The binder covers a mixed surface on its target, a barstar (barnase inhibitor) domain-containing protein from Micromonosporaceae: largely nonpolar strands, a glutamate-bearing helix beside them, and a loop carrying a tryptophan. The complexes described here are computer models, so every binding outcome is a prediction, not a measurement.

The target sequence is: MREAGTVNVVIDGRFILDEADLHRRLAGALGYGPYYCHDLDDLGRRLASGDPRPLQLVWIYAASLRLALGLELYDRYVRTLEEIEATDVGRDWNERFIFRVFE

The starting antibody Fv is: VH: EVQLVESGGGVVQPGRSLRLSCAASGFTIGGSEMHWVRQAPGRGLEWVAVIRRFTGVTHYVDSVKGRFTISRDNSKNTLYLQMNSLRAEDTAVYFCASYTAYSDSPFAYWGQGTLVTVSS VL: DIQMTQSPSSLSASVGDRVTITCRASQSFFSFINWYQQKPGKAPNLLIFANDLLQSGVPSRFSGSGSGTEFTLTISSLQPEDFAAYYCLQALSDQPTFGQGTRLEIK

Predicted structure:
Amino acid sequence: MREAGTVNVVIDGRFILDEADLHRRLAGALGYGPYYCHDLDDLGRRLASGDPRPLQLVWIYAASLRLALGLELYDRYVRTLEEIEATDVGRDWNERFIFRVFE
Amino acid sequence: EVQLVESGGGVVQPGRSLRLSCAASGFTIGGSEMHWVRQAPGRGLEWVAVIRRFTGVTHYVDSVKGRFTISRDNSKNTLYLQMNSLRAEDTAVYFCASYTAYSDSPFAYWGQGTLVTVSS
Amino acid sequence: DIQMTQSPSSLSASVGDRVTITCRASQSFFSFINWYQQKPGKAPNLLIFANDLLQSGVPSRFSGSGSGTEFTLTISSLQPEDFAAYYCLQALSDQPTFGQGTRLEIK
């Protein structure tokens, strides 16, 4: 039986113009409403609090995203998301946040 | 040019230890997710271990848990696999691999492998 | 853990043939399947990632497809250099898992 409610998001770095565009894509895909602040702090708080779960977030062609964001900002996003995923280790993998990056 | 070069393989008796090294050039191991994959002679590929990009969280295939340790030294741009309590079934060519890199060539990369033979 | 069952384990074919190799995952989930080619004595090379995306520099005769539990690699017209071993990999879980491999041989 397919798992209902699992959010599966692919971010294709070739089609992300900048940080604001990344957040517009994420807000739509993650179901965040009008009070989402479109920044890493709010993204991090929501994901850390389990909003949403389960979630599989995969970045592909992420070298293009790195170019669009710049290395320092890109590393901050990847580090934050990886840290949040690490706090879910030990839960059933189909009930947690999974974050994978492919450049 | 991205290059991964494994070393440290050899012939050892069961119960002994080896440390494999994987020297990287053309990209920085720090900030990259790194893996070890092995292949027994005449057999298929088996994933062995991962170390995550920033957190350093590690995962292992069940058959090596408690015996093998993946680590890295970013100052030497080198990945390691410490293999303790080796068994005959650990005999394989060991590859290091990455699917992420900061270099101009964001492809999956594999070394050419180093052979570990465990026999009495 | 997600196990990958690959079929066939070996296949004989002629230059110009269309071949299909299949991987089945032990459970359904959002799948992220890579396909690799390996020649004897060499490291594997990535052909397809994210189920159906062709890696740069890989000929267009290679294609991937599938979702859920079943994934395929297709070679539309075999060339002499395509005789090799092929592996699928699921790369999403904490423990990535290879299929057991398919040896493609010249008939």

Residues are numbered sequentially along each chain, without an antibody numbering scheme. Each variant is built from, and compared with, the best design so far, called the incumbent.

Light-chain Leu92, in CDR-L3, hydrogen-bonds through its backbone to target Arg100. How would Leu92Phe change the interaction? It is predicted to weaken it, so the starting design remains the incumbent. The ring reaches target Gln56, Val58, Trp93 and Ile98, but light-chain Asp94 loses its salt bridge to Arg100. The extra bulk may come at its neighbors' expense.

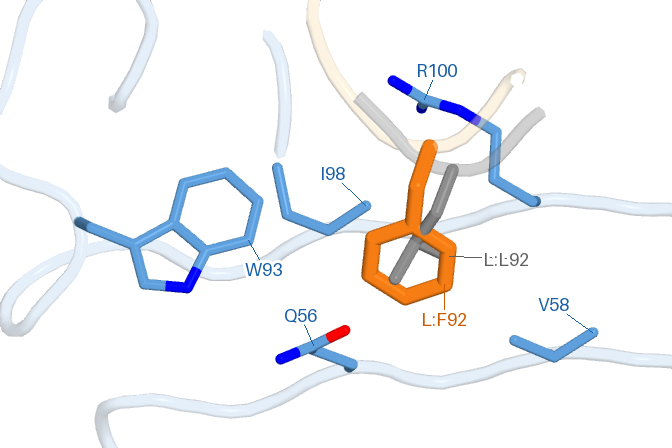
Light-chain Leu92Phe, with the old side chain gray, the new one orange, and target Gln56, Val58, Trp93, Ile98 and Arg100 blue. Here and below, any dashes link polar atoms that lie close in one sampled model; some don't hold up in repeat predictions, and the text doesn't count them.

In CDR-H2, heavy-chain Arg53 bonds to target Glu82 and Glu103, and Phe54 lies along the helix from Asp75 to Glu82. Light-chain Ala91 touches target Phe102. Suppose someone swaps in heavy-chain Arg53Tyr + Phe54Gln + light-chain Ala91Glu. Would that be an upgrade? No, a large predicted downgrade, and it is dropped. The variant finds no reliable placement on the target. Losing a salt bridge, losing a ring and putting charge beside Phe102 could each contribute.

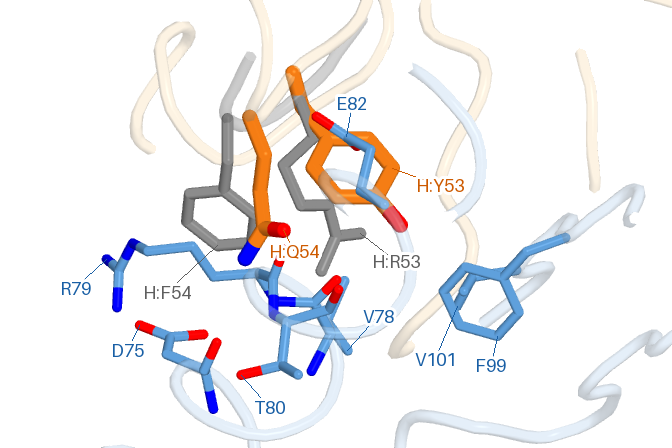
Heavy-chain Arg53Tyr + Phe54Gln laid onto the earlier pose, near target Asp75, Val78, Arg79 and Glu82.

Heavy-chain Asp104, in CDR-H3, has no stable contact with the target. Is the effect of Asp104Asn on affinity positive, negative or null? Negative, in the prediction, so the incumbent stays. The binder shifts, and Asn104 hydrogen-bonds to target Glu82 and the backbone of Phe99 and Val101. Heavy-chain Arg53 trades its salt bridge with target Glu103 for one with Glu82. In this setting, the new bonds apparently do not repay the rearrangement.

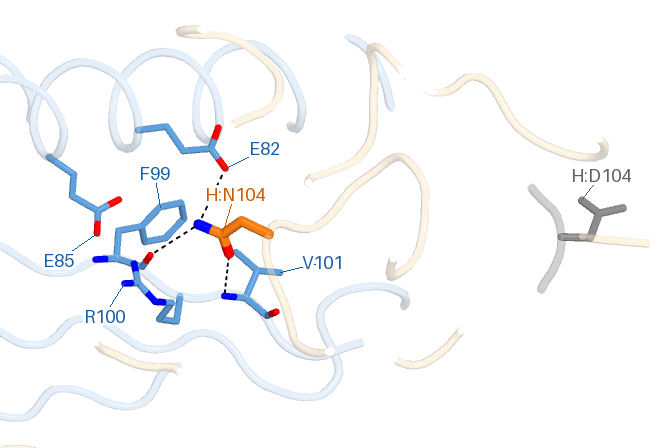
Heavy-chain Asp104Asn, with the old binder laid onto the new pose, near target Glu82, Phe99, Arg100 and Val101.

Light-chain Phe29, in CDR-L1, rests against target Trp93. What would Phe29Leu do to the interaction? It is expected to weaken it, and is not kept. Leucine holds no lasting contact, and light-chain Phe30 slips off target Asn8 and Val10. The ring probably both reaches Trp93 and helps position the loop.

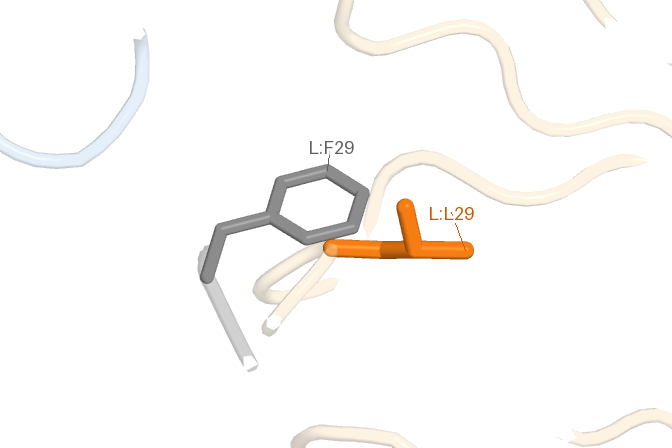
Light-chain Phe29Leu, with the old binder laid onto the new pose and no target residue close enough to draw.

Heavy-chain Thr58 and Pro106 make no consistent target contact, while light-chain Phe30 covers target Asn8, Val10 and Gln56. Would heavy-chain Thr58Ile + Pro106Gln + light-chain Phe30Ser be an upgrade? No, a predicted downgrade, leaving the incumbent in place. Ile58 and Ser30 stay clear of the target, and Gln106 only grazes target Glu103. The lost ring may matter here, but no single change can be blamed.

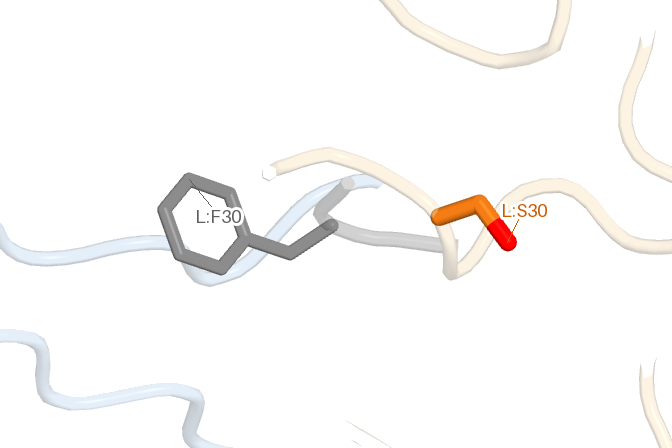
Light-chain Phe30Ser, with the old binder laid onto the new pose and no target residue close enough to draw.

Heavy-chain Phe54 lies on the helix, Pro106 is out of contact, and light-chain Leu53, in CDR-L2, touches target Tyr61. Is the effect of heavy-chain Phe54Tyr + Pro106Gln + light-chain Leu53Ile positive, negative or null? Positive for predicted affinity, and this variant becomes the incumbent. Tyr54 stays on the helix and adds a hydrogen bond to target Asp75, Ile53 still meets Tyr61, and Gln106 has no firm partner. A hydroxyl plausibly suits this polar surface, though the credit belongs to the set.

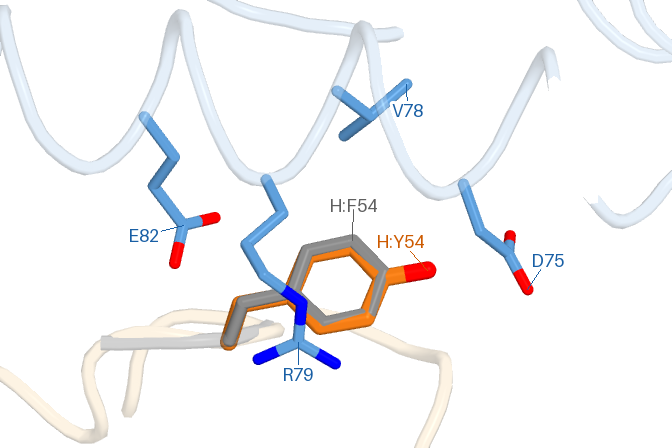
Heavy-chain Phe54Tyr beside target Asp75, Val78, Arg79 and Glu82.

Heavy-chain Thr100 now touches target Val101 and Phe102, Asp104 remains unengaged, and light-chain Ala91 brushes target Arg100 and Phe102. How would heavy-chain Thr100Ser + Asp104Asn + light-chain Ala91Val change the interaction? They are predicted to strengthen it, and all are carried forward.

Ser100 hydrogen-bonds to target Glu103, while Val91 sits against Phe102 and bonds through its backbone to Arg100. Asn104 again engages Glu82 and the backbone of Phe99 and Val101. Heavy-chain Arg52 and Arg53 form salt bridges with target Glu85 and Glu82, respectively, although Tyr54 loses its bond to Asp75. An amide can donate hydrogen bonds where aspartate normally cannot, but Asp104Asn fared worse alone, so its value seems to depend on the surrounding residues.

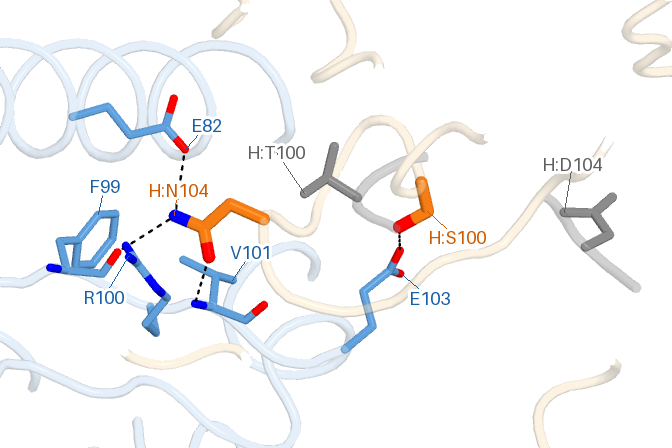
Heavy-chain Asp104Asn + Thr100Ser, with the old binder laid onto the new pose, near target Glu82, Phe99, Val101 and Glu103.

Heavy-chain Ala101, in CDR-H3, has no persistent contact in this incumbent. Suppose someone swaps in Ala101Val. Would binding improve? No, the prediction is more of a wash, and alanine stays. Valine also misses the target, which likely explains why its added bulk brings nothing.

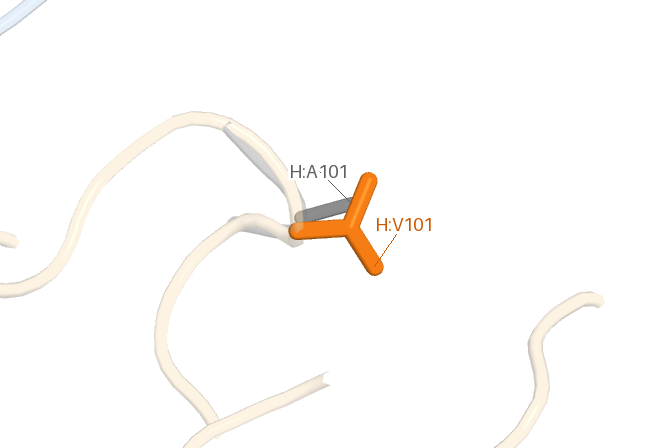
Heavy-chain Ala101Val, with no target residue close enough to draw.

Light-chain Phe30 now only skims target Gln56. Is the effect of Phe30Ser alone positive, negative or null? Null, as modeled, and the incumbent holds. Serine skims Gln56 too, suggesting that the ring contributes little in this pose.

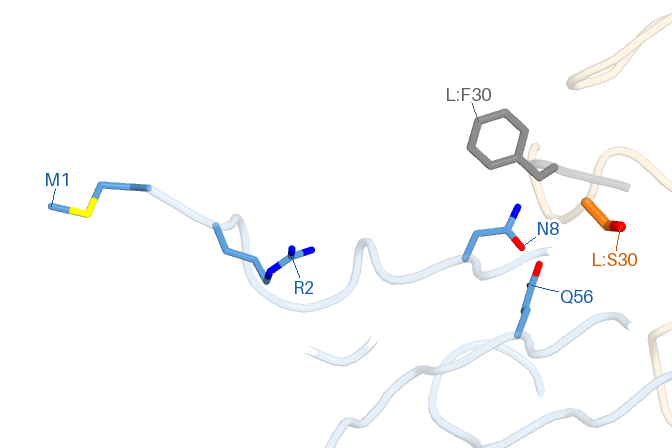
Light-chain Phe30Ser near target Met1, Arg2, Asn8 and Gln56.

Near that lightly engaged Phe30, light-chain Phe32 covers target Val10, Val58 and Phe102, while Gln95 in CDR-L3 is out of contact. How would light-chain Phe30Ser + Phe32Asn + Gln95Pro change the interaction? They would weaken it, by prediction, and are discarded. Asn32 makes only glancing contacts, and neither Ser30 nor Pro95 engages the target. Since Phe30Ser alone is neutral, suspicion falls on uncovering the nonpolar patch, though the proline may also matter.

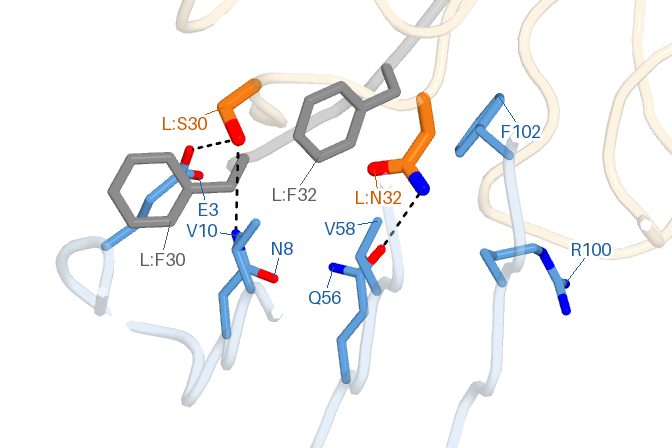
Light-chain Phe32Asn + Phe30Ser near target Val10, Gln56, Val58 and Phe102.

Heavy-chain Gln106 now lies against target Phe102 and hydrogen-bonds to the backbone of Glu103. Would Gln106Arg be an upgrade? No, a computed downgrade, so glutamine stays. Arginine scarcely reaches Glu103, and heavy-chain Arg52 loses its salt bridge. The amide's fit appears more useful than an opposite charge near the glutamate.

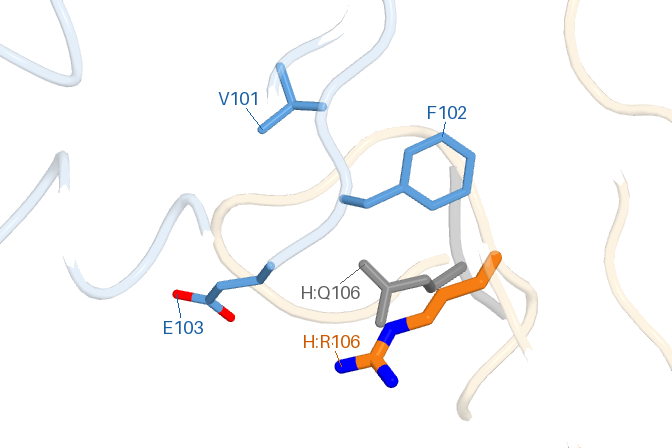
Heavy-chain Gln106Arg beside target Val101, Phe102 and Glu103.

Heavy-chain Arg52 pairs with target Glu85, light-chain Phe30 skims Gln56, and Phe32 covers the nonpolar patch. Is the effect of heavy-chain Arg52Lys + light-chain Phe30Ser + Phe32Asn positive, negative or null? Negative for predicted affinity, and the incumbent stands. Ser30 gains a hydrogen bond to target Asn8, but Lys52 misses the Glu85 bridge and Asn32 again sits loosely. This reinforces the case for a ring at light-chain position 32 without isolating it.

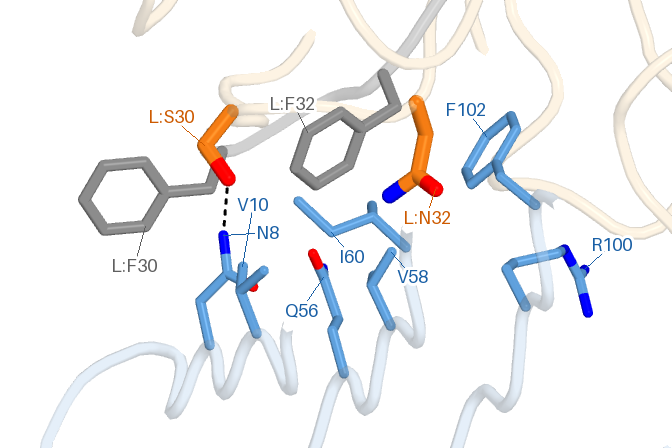
Light-chain Phe32Asn + Phe30Ser near target Asn8, Val10, Val58 and Phe102.

Heavy-chain Arg53 holds a salt bridge with target Glu82. How would Arg53Ile change the interaction? It is expected to weaken it, so arginine stays. Isoleucine hardly meets Glu82, and its heavy-chain neighbors loosen too: Tyr54 leaves Glu82 and Arg52 loses Glu85. A long, positive side chain probably helps anchor this loop to the acidic helix.

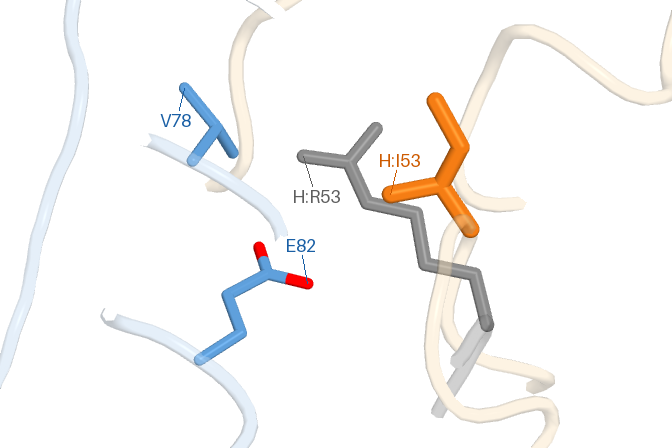
Heavy-chain Arg53Ile beside target Val78 and Glu82.

Heavy-chain Tyr102 nestles among target Arg66, Leu71, Tyr74 and Glu103. Light-chain Gln27 hydrogen-bonds to target Trp93, and Ser28 has no regular partner. Suppose someone swaps in heavy-chain Tyr102Phe + light-chain Gln27Trp + Ser28His. Would that be an upgrade? No, a predicted wash, and none is kept. Phe102 preserves the tyrosine's contacts, suggesting the hydroxyl is dispensable. Trp27 touches Trp93 without the hydrogen bond, and His28 stays unengaged.

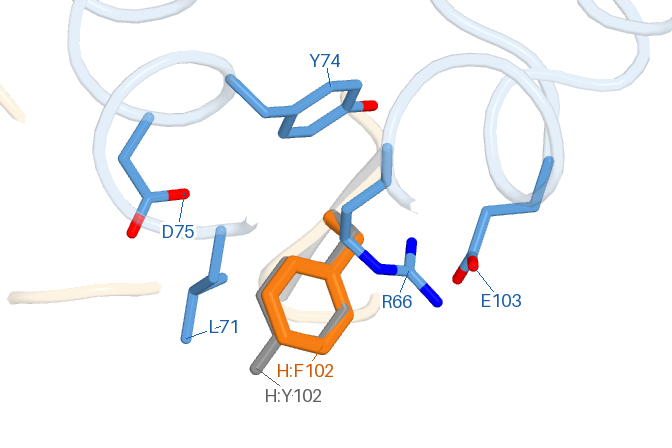
Heavy-chain Tyr102Phe among target Arg66, Leu71, Tyr74, Asp75 and Glu103.

Heavy-chain Glu33, in CDR-H1, has no stable target contact. Is the effect of Glu33Asn positive, negative or null? Positive in the prediction, making this variant the incumbent. Asn33 makes no stable contact either, and small light-chain rearrangements do not explain the gain. Removing a negative charge may ease repulsion from the acidic target.

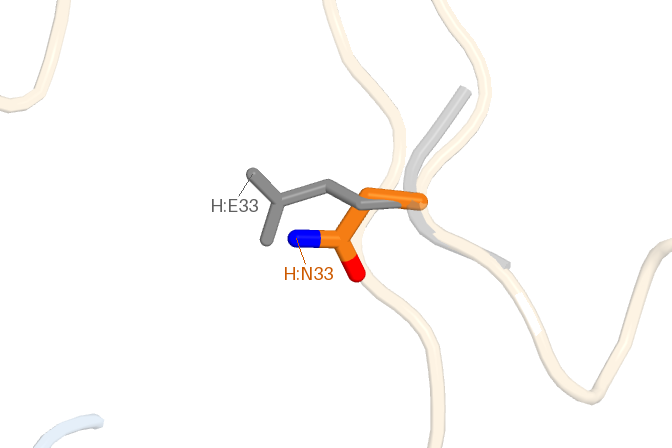
Heavy-chain Glu33Asn, with no target residue close enough to draw.

This variant is the best overall, with a confidently modeled interface and predicted binding far better than the start's. It carries heavy-chain Glu33Asn + Phe54Tyr + Thr100Ser + Asp104Asn + Pro106Gln and light-chain Leu53Ile + Ala91Val.

Its sequence is: VH: EVQLVESGGGVVQPGRSLRLSCAASGFTIGGSNMHWVRQAPGRGLEWVAVIRRYTGVTHYVDSVKGRFTISRDNSKNTLYLQMNSLRAEDTAVYFCASYSAYSNSQFAYWGQGTLVTVSS VL: DIQMTQSPSSLSASVGDRVTITCRASQSFFSFINWYQQKPGKAPNLLIFANDILQSGVPSRFSGSGSGTEFTLTISSLQPEDFAAYYCLQVLSDQPTFGQGTRLEIK

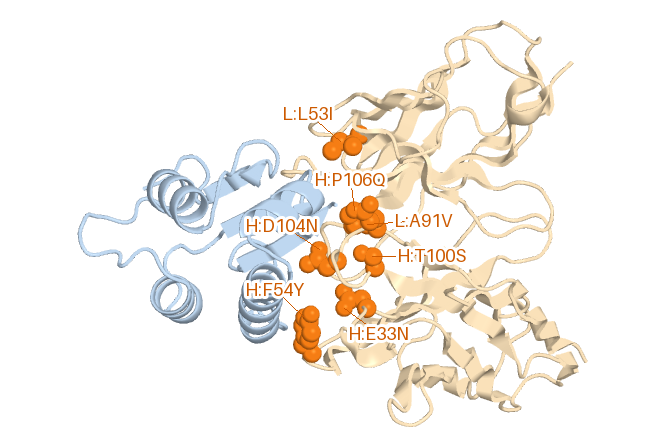
The final complex, with the target pale blue, the binder pale orange, and side chains that differ from the start as orange spheres.

The predictions favor matching each part of this surface separately. On the helices, they favor heavy-chain arginines at 52 and 53 for target Glu85 and Glu82, with aromatic rings at 54 and 102. Along the target strand from Phe99 to Glu103, they favor neutral hydrogen-bonding side chains, with heavy-chain Ser100, Asn104 and Gln106 working in combination. Over target Trp93, Val58 and Phe102, they favor light-chain rings at 29 and 32 and moderate nonpolar residues at 91 and 92, while light-chain position 30 and heavy-chain position 101 look tolerant in the later pose.

They argue against an acid at heavy-chain 33, isoleucine at 53 or arginine at 106, and against shrinking light-chain Phe29 or Phe32 or enlarging Leu92 to phenylalanine. New contacts alone do not ensure better predicted binding when they displace existing ones.